Biochemist: A protein surface that mixes greasy side chains, charged groups and backbone amides poses a problem: a binder must make up for the water it displaces from each. Our target is a bacterial phosphopantetheine adenylyltransferase.

Its sequence is: MSDLHAIYPGTFDPVTLGHCDVLARALRLFDRITVAVSRGGRATLFDVNERVDLVREAVAGLGDKGRIEVVSFDGLLVDAMRRLSANVAIRGLRTPGDMEHEQNMAAMNRSLVADYEVLVFFARPELAMLSGTLVRDVARCGGPVERYVPAAAATALRARFAADG

The starting minibinder, of 78 residues, is: RWVAVEINADGNVTLFDEADLSRYETINPPQAVADAAARGDDPNEPTVRVPIAGYVLTFFIRRDGDEYTVKLTSMKPQ

Co-folded model of the target and the binder:
């Protein structure tokens, strides 16, 4: 059994099929993963509790028997890792442009905690375009999102923008 | 520095150096089992150490019939 406890941090606003794909592949390497939903700034579409609930529904079939825990966190990732006794962060990489962002994030986190470790999973090509921003923009314009997000997230997006008109 | 990973459909695990994606190492679970047996180690639960991107990643592999489990157990700077 693995001694490693992986943490998958993100805003998940909302969770996408790209996130689910990364998580499913990470479960092949880690026995224990915590999905850590960042409170984020005031610009999120869904509040943190909604985002946590949507993630929990999305992963219910992926990690049976308590392998996946979903929590929220505020503040620095490295502090959340310490509180959770998490050893490795996992991230997804969608595009070449994401490489520089991930390098900068890793450098910043290592400046805070010297033994910060991260493992990055490549997005599958058919999911590489997915971002929370793209998904929210498609939903805002009335486009179908079912191909991009789990069913509960699609319902939440439709409800959110139906109220806006 | 970080390590990128691909979980291939055939069950192989490929690790990439973020600085140069043409530098990669692939874990083939059946070959790891064969290599362990050749060394006189337990062929049912080999350990594979992969140096890449300034790290050594250690994987636990378990053979269960025709299937293989591959788990990351350690990721340490060299």
């Amino acid at each position: 059994m693995s001694d490693l406890h992986a943490i998958y941090p993100g805003t998940f606003d909302p969770v996408t099929l790209g996130h689910c794909d990364v998580l499913a592949r990470a479960l092949r390497l880690f026995d224990r993963i915590t999905v850590a939903v960042s409170r984020g700034g005031r610009a999120t579409l869904f509040d943190v509790n909604e985002r946590v609930d949507l993630v929990r529904e999305a992963v219910a079939g992926l990690g049976d028997k308590g392998r996946i825990e979903v929590v929220s966190f505020d503040g620095l990732l490295v502090d959340a890792m310490r509180r959770l006794s998490a050893n490795v962060a996992i991230r997804g990489l969608r595009t070449p442009g994401d490489m520089e962002h991930e390098q900068n994030m890793a450098a910043m986190n290592r400046s805070l905690v010297a033994d910060y470790e991260v493992l990055v999973f490549f997005a599958r090509p058919e999911l590489a375009m997915l971002s929370g921003t793209l998904v929210r923009d498609v939903a805002r314009c009335g486009g179908p999102v079912e191909r991009y997000v789990p069913a509960a997230a699609a319902t939440a997006l439709r409800a959110r923008f139906a109220a806006d008109g | 520095r970080w390590v990128a990973v691909e979980i291939n459909a055939d069950g192989n695990v490929t690790l990439f150096d973020e600085a140069d994606l043409s530098r990669y190492e692939t874990i083939n679970p059946p070959q790891a089992v064969a290599d362990a047996a050749a060394r006189g180690d337990d062929p049912n639960e080999p350990t594979v150490r992969v140096p890449i991107a300034g790290y050594v990643l250690t994987f636990f592999i378990r053979r269960d019939g025709d299937e293989y489990t591959v788990k990351l157990t350690s990721m340490k700077p060299q």

Structural biologist: Every structure and outcome here is computed rather than measured, with effects judged by comparing modelled interfaces. Each trial alters the parent sequence, meaning the best binder so far.

Biochemist: What do V5I and E6Y do together in the binder's first strand?

Structural biologist: They are predicted to be harmful. I5 keeps valine's contacts with target L119, V120 and F121, adding L29 and a backbone hydrogen bond to F122. Y6 rests against target F122 but gives up glutamate's salt bridge to R25. Neither substitution can be blamed individually.

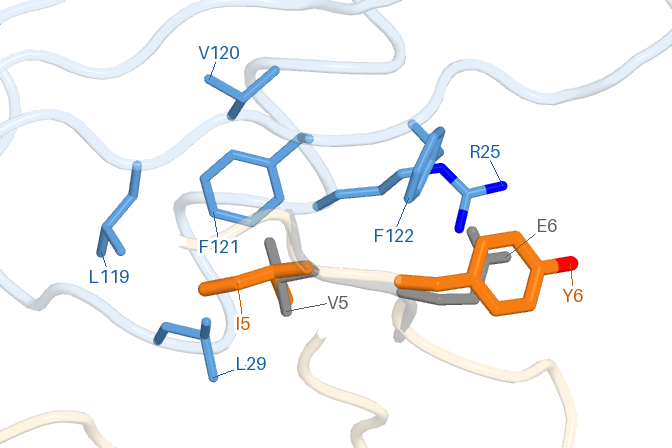
V5I and E6Y near target R25, L29 and F122, with old side chains gray, new ones orange and target residues blue. Only one of the repeated predictions is pictured each time, with dashes for its possible hydrogen bonds; the text counts only contacts that most of the models share.

Biochemist: And M75N, in the sixth strand?

Structural biologist: It comes out behind in the prediction. Methionine only grazes target E117 and V118, and the more polar asparagine grazes E117 and L119. Such faint contacts don't explain the loss.

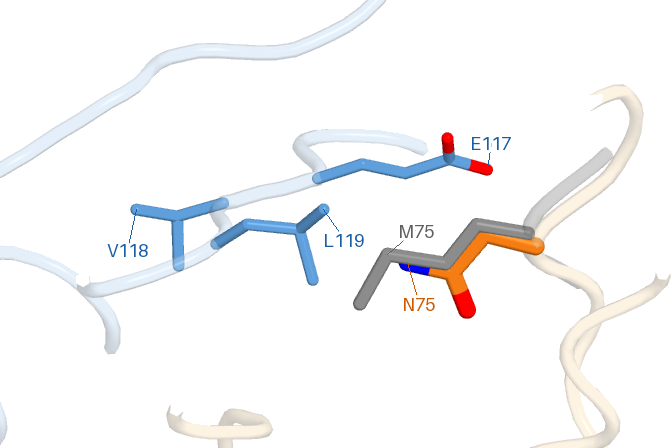
M75N beside target E117, V118 and L119.

Biochemist: What about reversing a charge on that strand with K71D?

Structural biologist: That is predicted to diminish binding. K71 forms a salt bridge with target D31, hydrogen-bonds to the backbone of L27 and lies against L29. Aspartate loses all three and puts a negative charge near D31, which probably repels it.

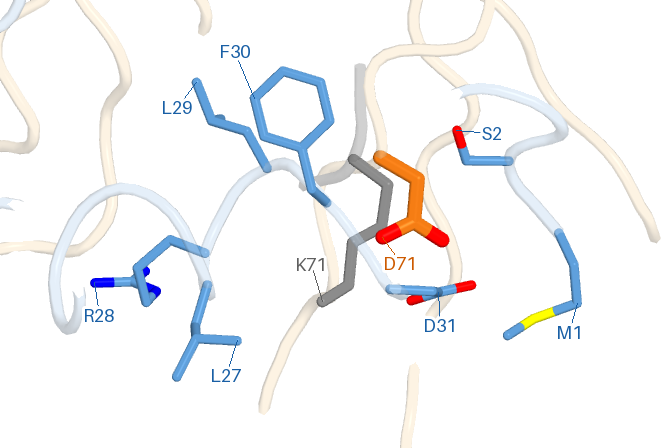
K71D with target L27, L29 and D31.

Biochemist: Suppose K71M is combined with A4S in the first strand?

Structural biologist: The pair is predicted to be strongly deleterious. Methionine touches target F30 and D31 but cannot make lysine's polar bonds, while serine meets F122 as alanine does. Losing lysine's amine is a plausible cause, though serine may contribute.

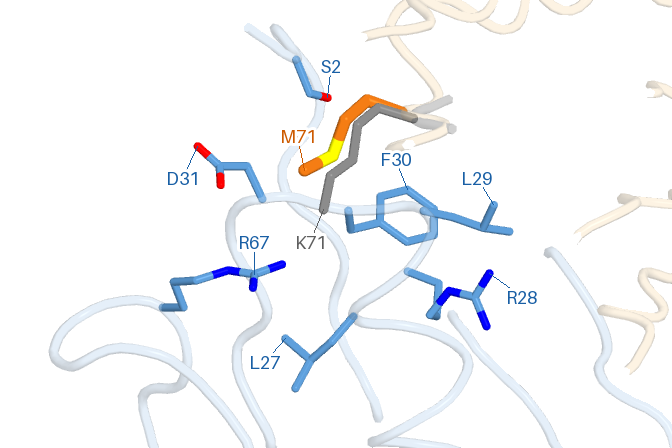
K71M with target L27, F30 and D31.

Biochemist: How do E6A and M75V fare?

Structural biologist: They come out far behind in the prediction. Alanine removes the acid that pairs with target R25, and valine replaces a methionine with little target contact. The binder cannot be placed reliably, so its new contacts are unknown.

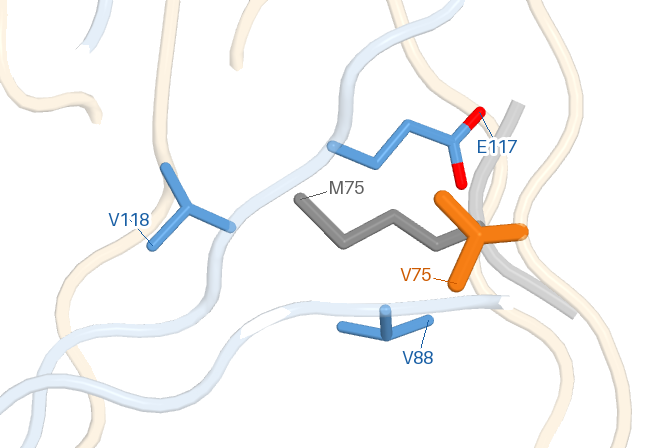
M75V near target V88, E117 and V118.

Biochemist: What does S74G do in the sixth strand?

Structural biologist: It is predicted to be neutral. Serine and glycine both merely brush target L4, so the hydroxyl seems to add little. The parent sequence stays as it is.

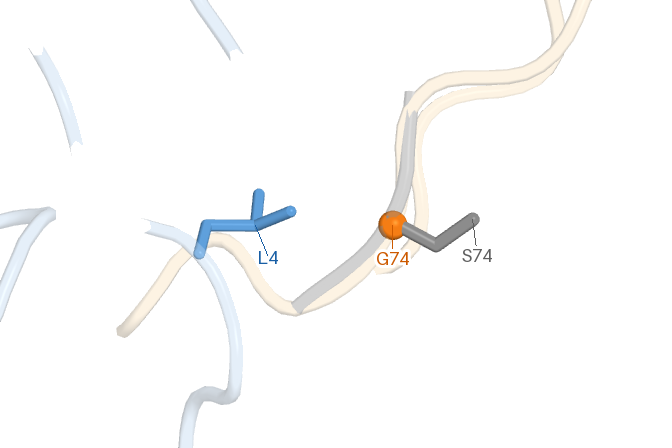
S74G beside target L4.

Biochemist: And E6G with L72F?

Structural biologist: That combination is predicted to be very harmful. In the parent sequence, sixth-strand L72 nestles against target L4 and F30 while its backbone bonds to L29, and E6 pairs with target R25. The variant has no dependable placement, so I can't separate the added bulk from the lost acid.

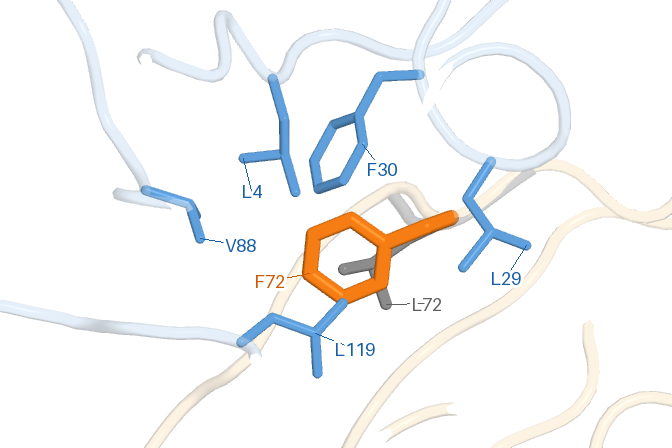
L72F near target L4, L29 and F30, with the variant superimposed on the parent sequence's pose.

Biochemist: What happens with W2V, in the binder's opening loop?

Structural biologist: It is predicted to boost binding, and joins the parent sequence. Tryptophan spans target M99, E102, Q103, V118 and V120, whereas valine keeps only the last three. However, binder E18 now reaches target L93 and M99, and binder V5 gains a backbone hydrogen bond to F122. The smaller residue may let its neighbours settle closer, although binder E6 loses its salt bridge.

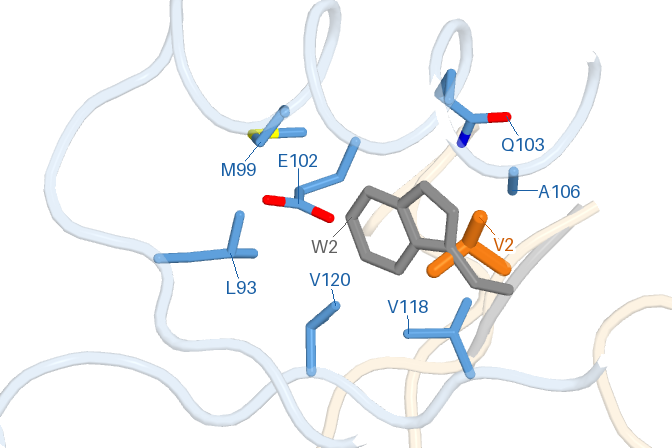
W2V among target M99, E102, Q103, V118 and V120.

Biochemist: How about A4W with T73M?

Structural biologist: They are predicted to be harmless, but no better, and aren't kept. Tryptophan extends beyond target F122 to L93, M99, E102, Q103 and V120, while binder E18 loses its contacts with L93 and M99, so gains may cancel losses. Position 73, in the sixth strand, only skims the target's N-terminus either way.

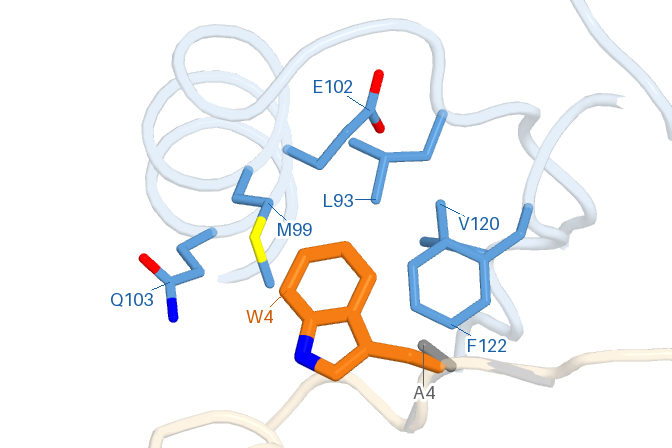
A4W among target L93, M99, Q103 and F122.

Biochemist: What does E6L do alone?

Structural biologist: It is predicted to diminish binding sharply. Glutamate now only grazes target F122, whereas leucine meets L119 with the binder in a different pose. The salt bridge is already absent from the parent sequence, so it can't be the explanation. Perhaps glutamate helps set how the strand lies.

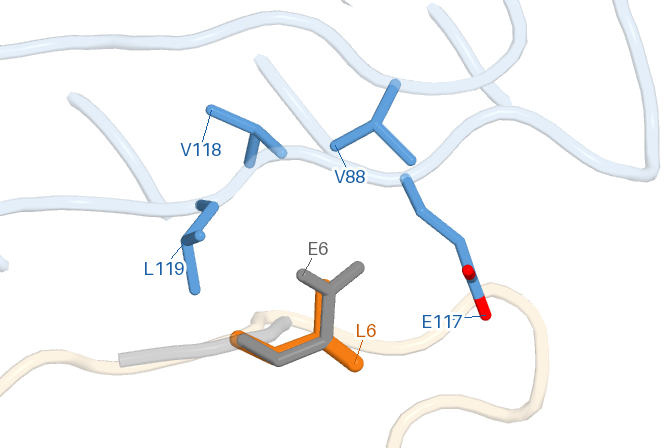
E6L near target V118 and L119, with the earlier binder superimposed on the variant's pose.

Biochemist: And E6L together with V2L?

Structural biologist: In the prediction, that comes out far behind. V2 sits against target Q103, V118 and V120, but no trustworthy arrangement emerges for the leucines. E6L is very costly alone, so this says little about V2L.

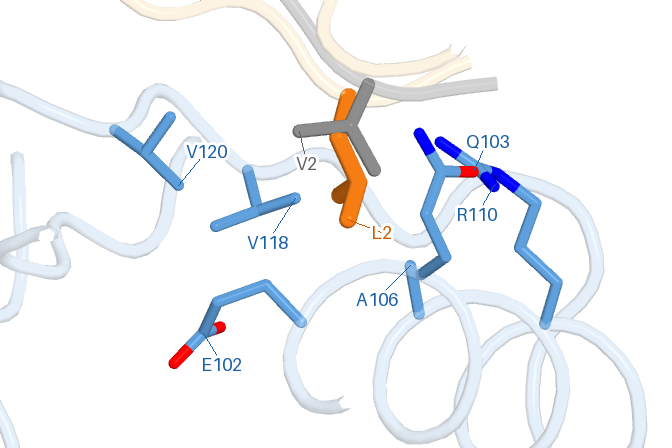
V2L near target Q103, V118 and V120, with the variant overlaid on the parent sequence's pose.

Biochemist: What about an aromatic ring in the first strand, V5F?

Structural biologist: It is predicted to be highly deleterious. Phenylalanine keeps valine's contacts with target L119 and F121 and its backbone bonds to V120 and F122, and adds L29. Those contacts don't account for the drop, though the ring may crowd the paired strands.

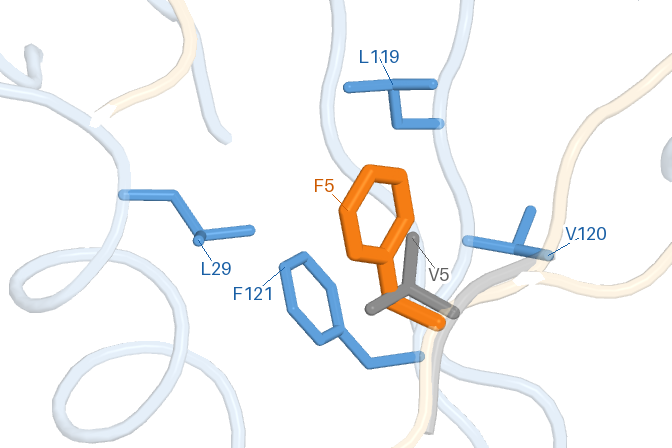
V5F with target L29, L119, V120 and F121.

Biochemist: How does E18Q, in a binder loop, fare with L72F?

Structural biologist: This trial comes out behind in the prediction. Glutamine hydrogen-bonds to the backbone of target M99 but loses glutamate's contacts with L93 and Q103. F72 keeps leucine's partners and adds target L119. Either substitution could be responsible.

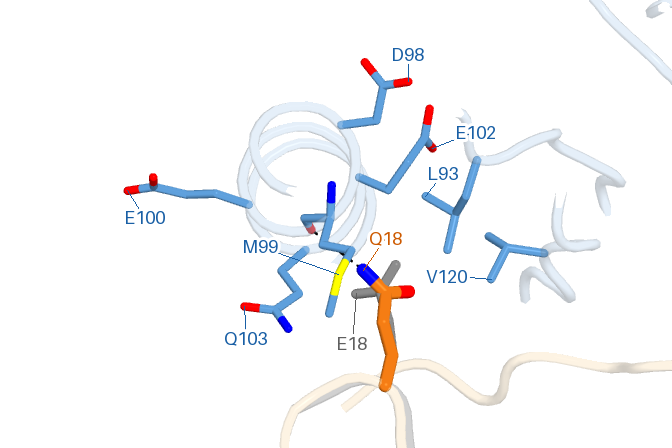
E18Q near target L93, M99 and Q103.

Biochemist: And L72I?

Structural biologist: The swap is predicted to be neutral, so leucine stays. Isoleucine retains the contacts with target L4 and F30 and the backbone bond to L29, and also leans on L29. This nonpolar patch appears to accept either isomer.

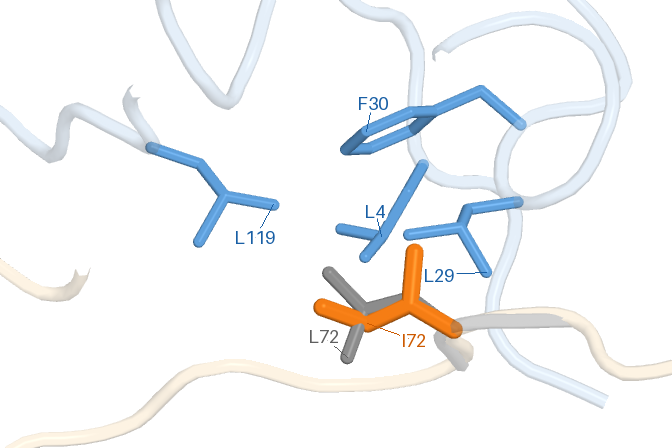
L72I with target L4, L29 and F30.

Biochemist: What does Y55R do, in the fifth strand?

Structural biologist: It is predicted to be beneficial and is carried forward. Tyrosine hydrogen-bonds to target R110 and lies against E117. Arginine instead forms a salt bridge with E117, which apparently outweighs sitting near the positive R110.

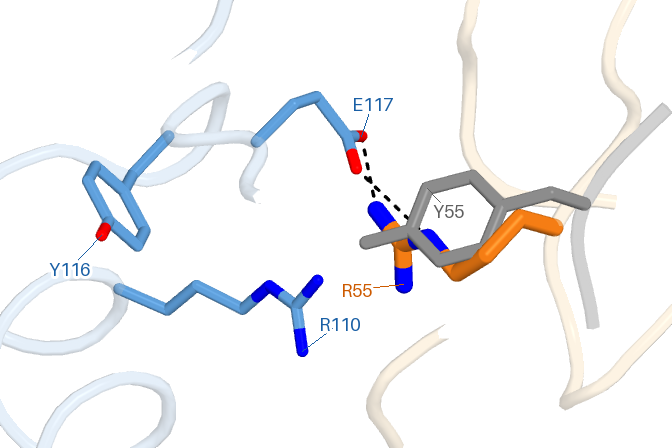
Y55R with target R110, Y116 and E117.

Biochemist: And E18L with P46A, in the fourth strand?

Structural biologist: Together they are predicted to be helpful, and both enter the parent sequence. E18 touches target L93 and M99 and hydrogen-bonds to Q103. Leucine lies against all three, with a backbone hydrogen bond to Q103, and binder A4 gains contact with target V120. Leucine probably suits these largely greasy neighbours better than a charge does. Position 46 has no consistent target contact before or after, but could affect the fold, so the credit belongs to the pair.

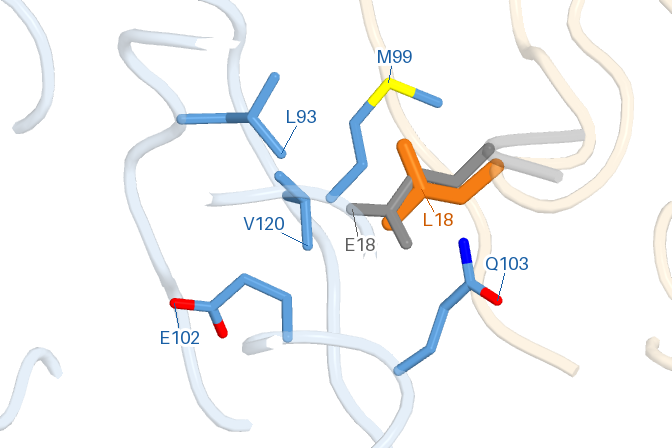
E18L among target L93, M99 and Q103.

Biochemist: Which design is best overall?

Structural biologist: The one carrying W2V, E18L, P46A and Y55R. It comes out far ahead of the start in the prediction, with a confidently modelled interface.

Its sequence is: RVVAVEINADGNVTLFDLADLSRYETINPPQAVADAAARGDDPNEATVRVPIAGRVLTFFIRRDGDEYTVKLTSMKPQ

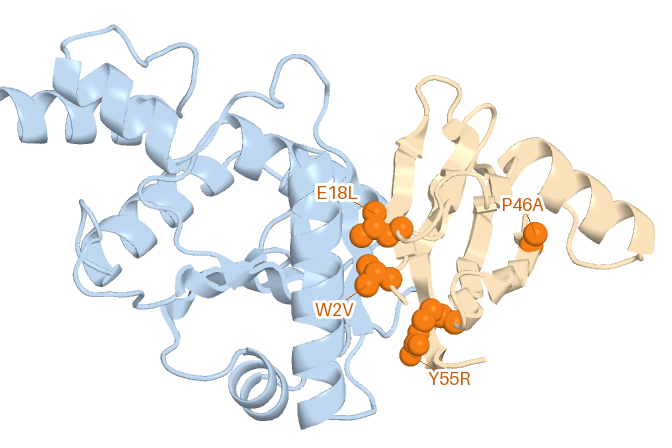
The whole final complex, with the target pale blue, the binder pale orange and side chains that differ from the start as orange spheres.

Biochemist: So what does this target want from a binder?

Structural biologist: The predictions favor a first strand that pairs with the backbone of target V120 through binder V3 and V5, whose compact side chains cover L119 and F121. Nearby, they prefer valine to tryptophan at binder position 2, and leucine at 18 against target L93 and M99, at least alongside P46A. Leucine or isoleucine at binder 72 suits target L4 and F30. Positive side chains pair with the target's acids, binder R55 with E117 and binder K71 with D31.

They disfavor phenylalanine at binder position 5, aspartate at 71 and asparagine at 75. Phenylalanine at 72 is suspect, though it appears only in pairs. They also favor keeping binder E6, since every variant replacing it falls behind, even when it has little direct contact to lose.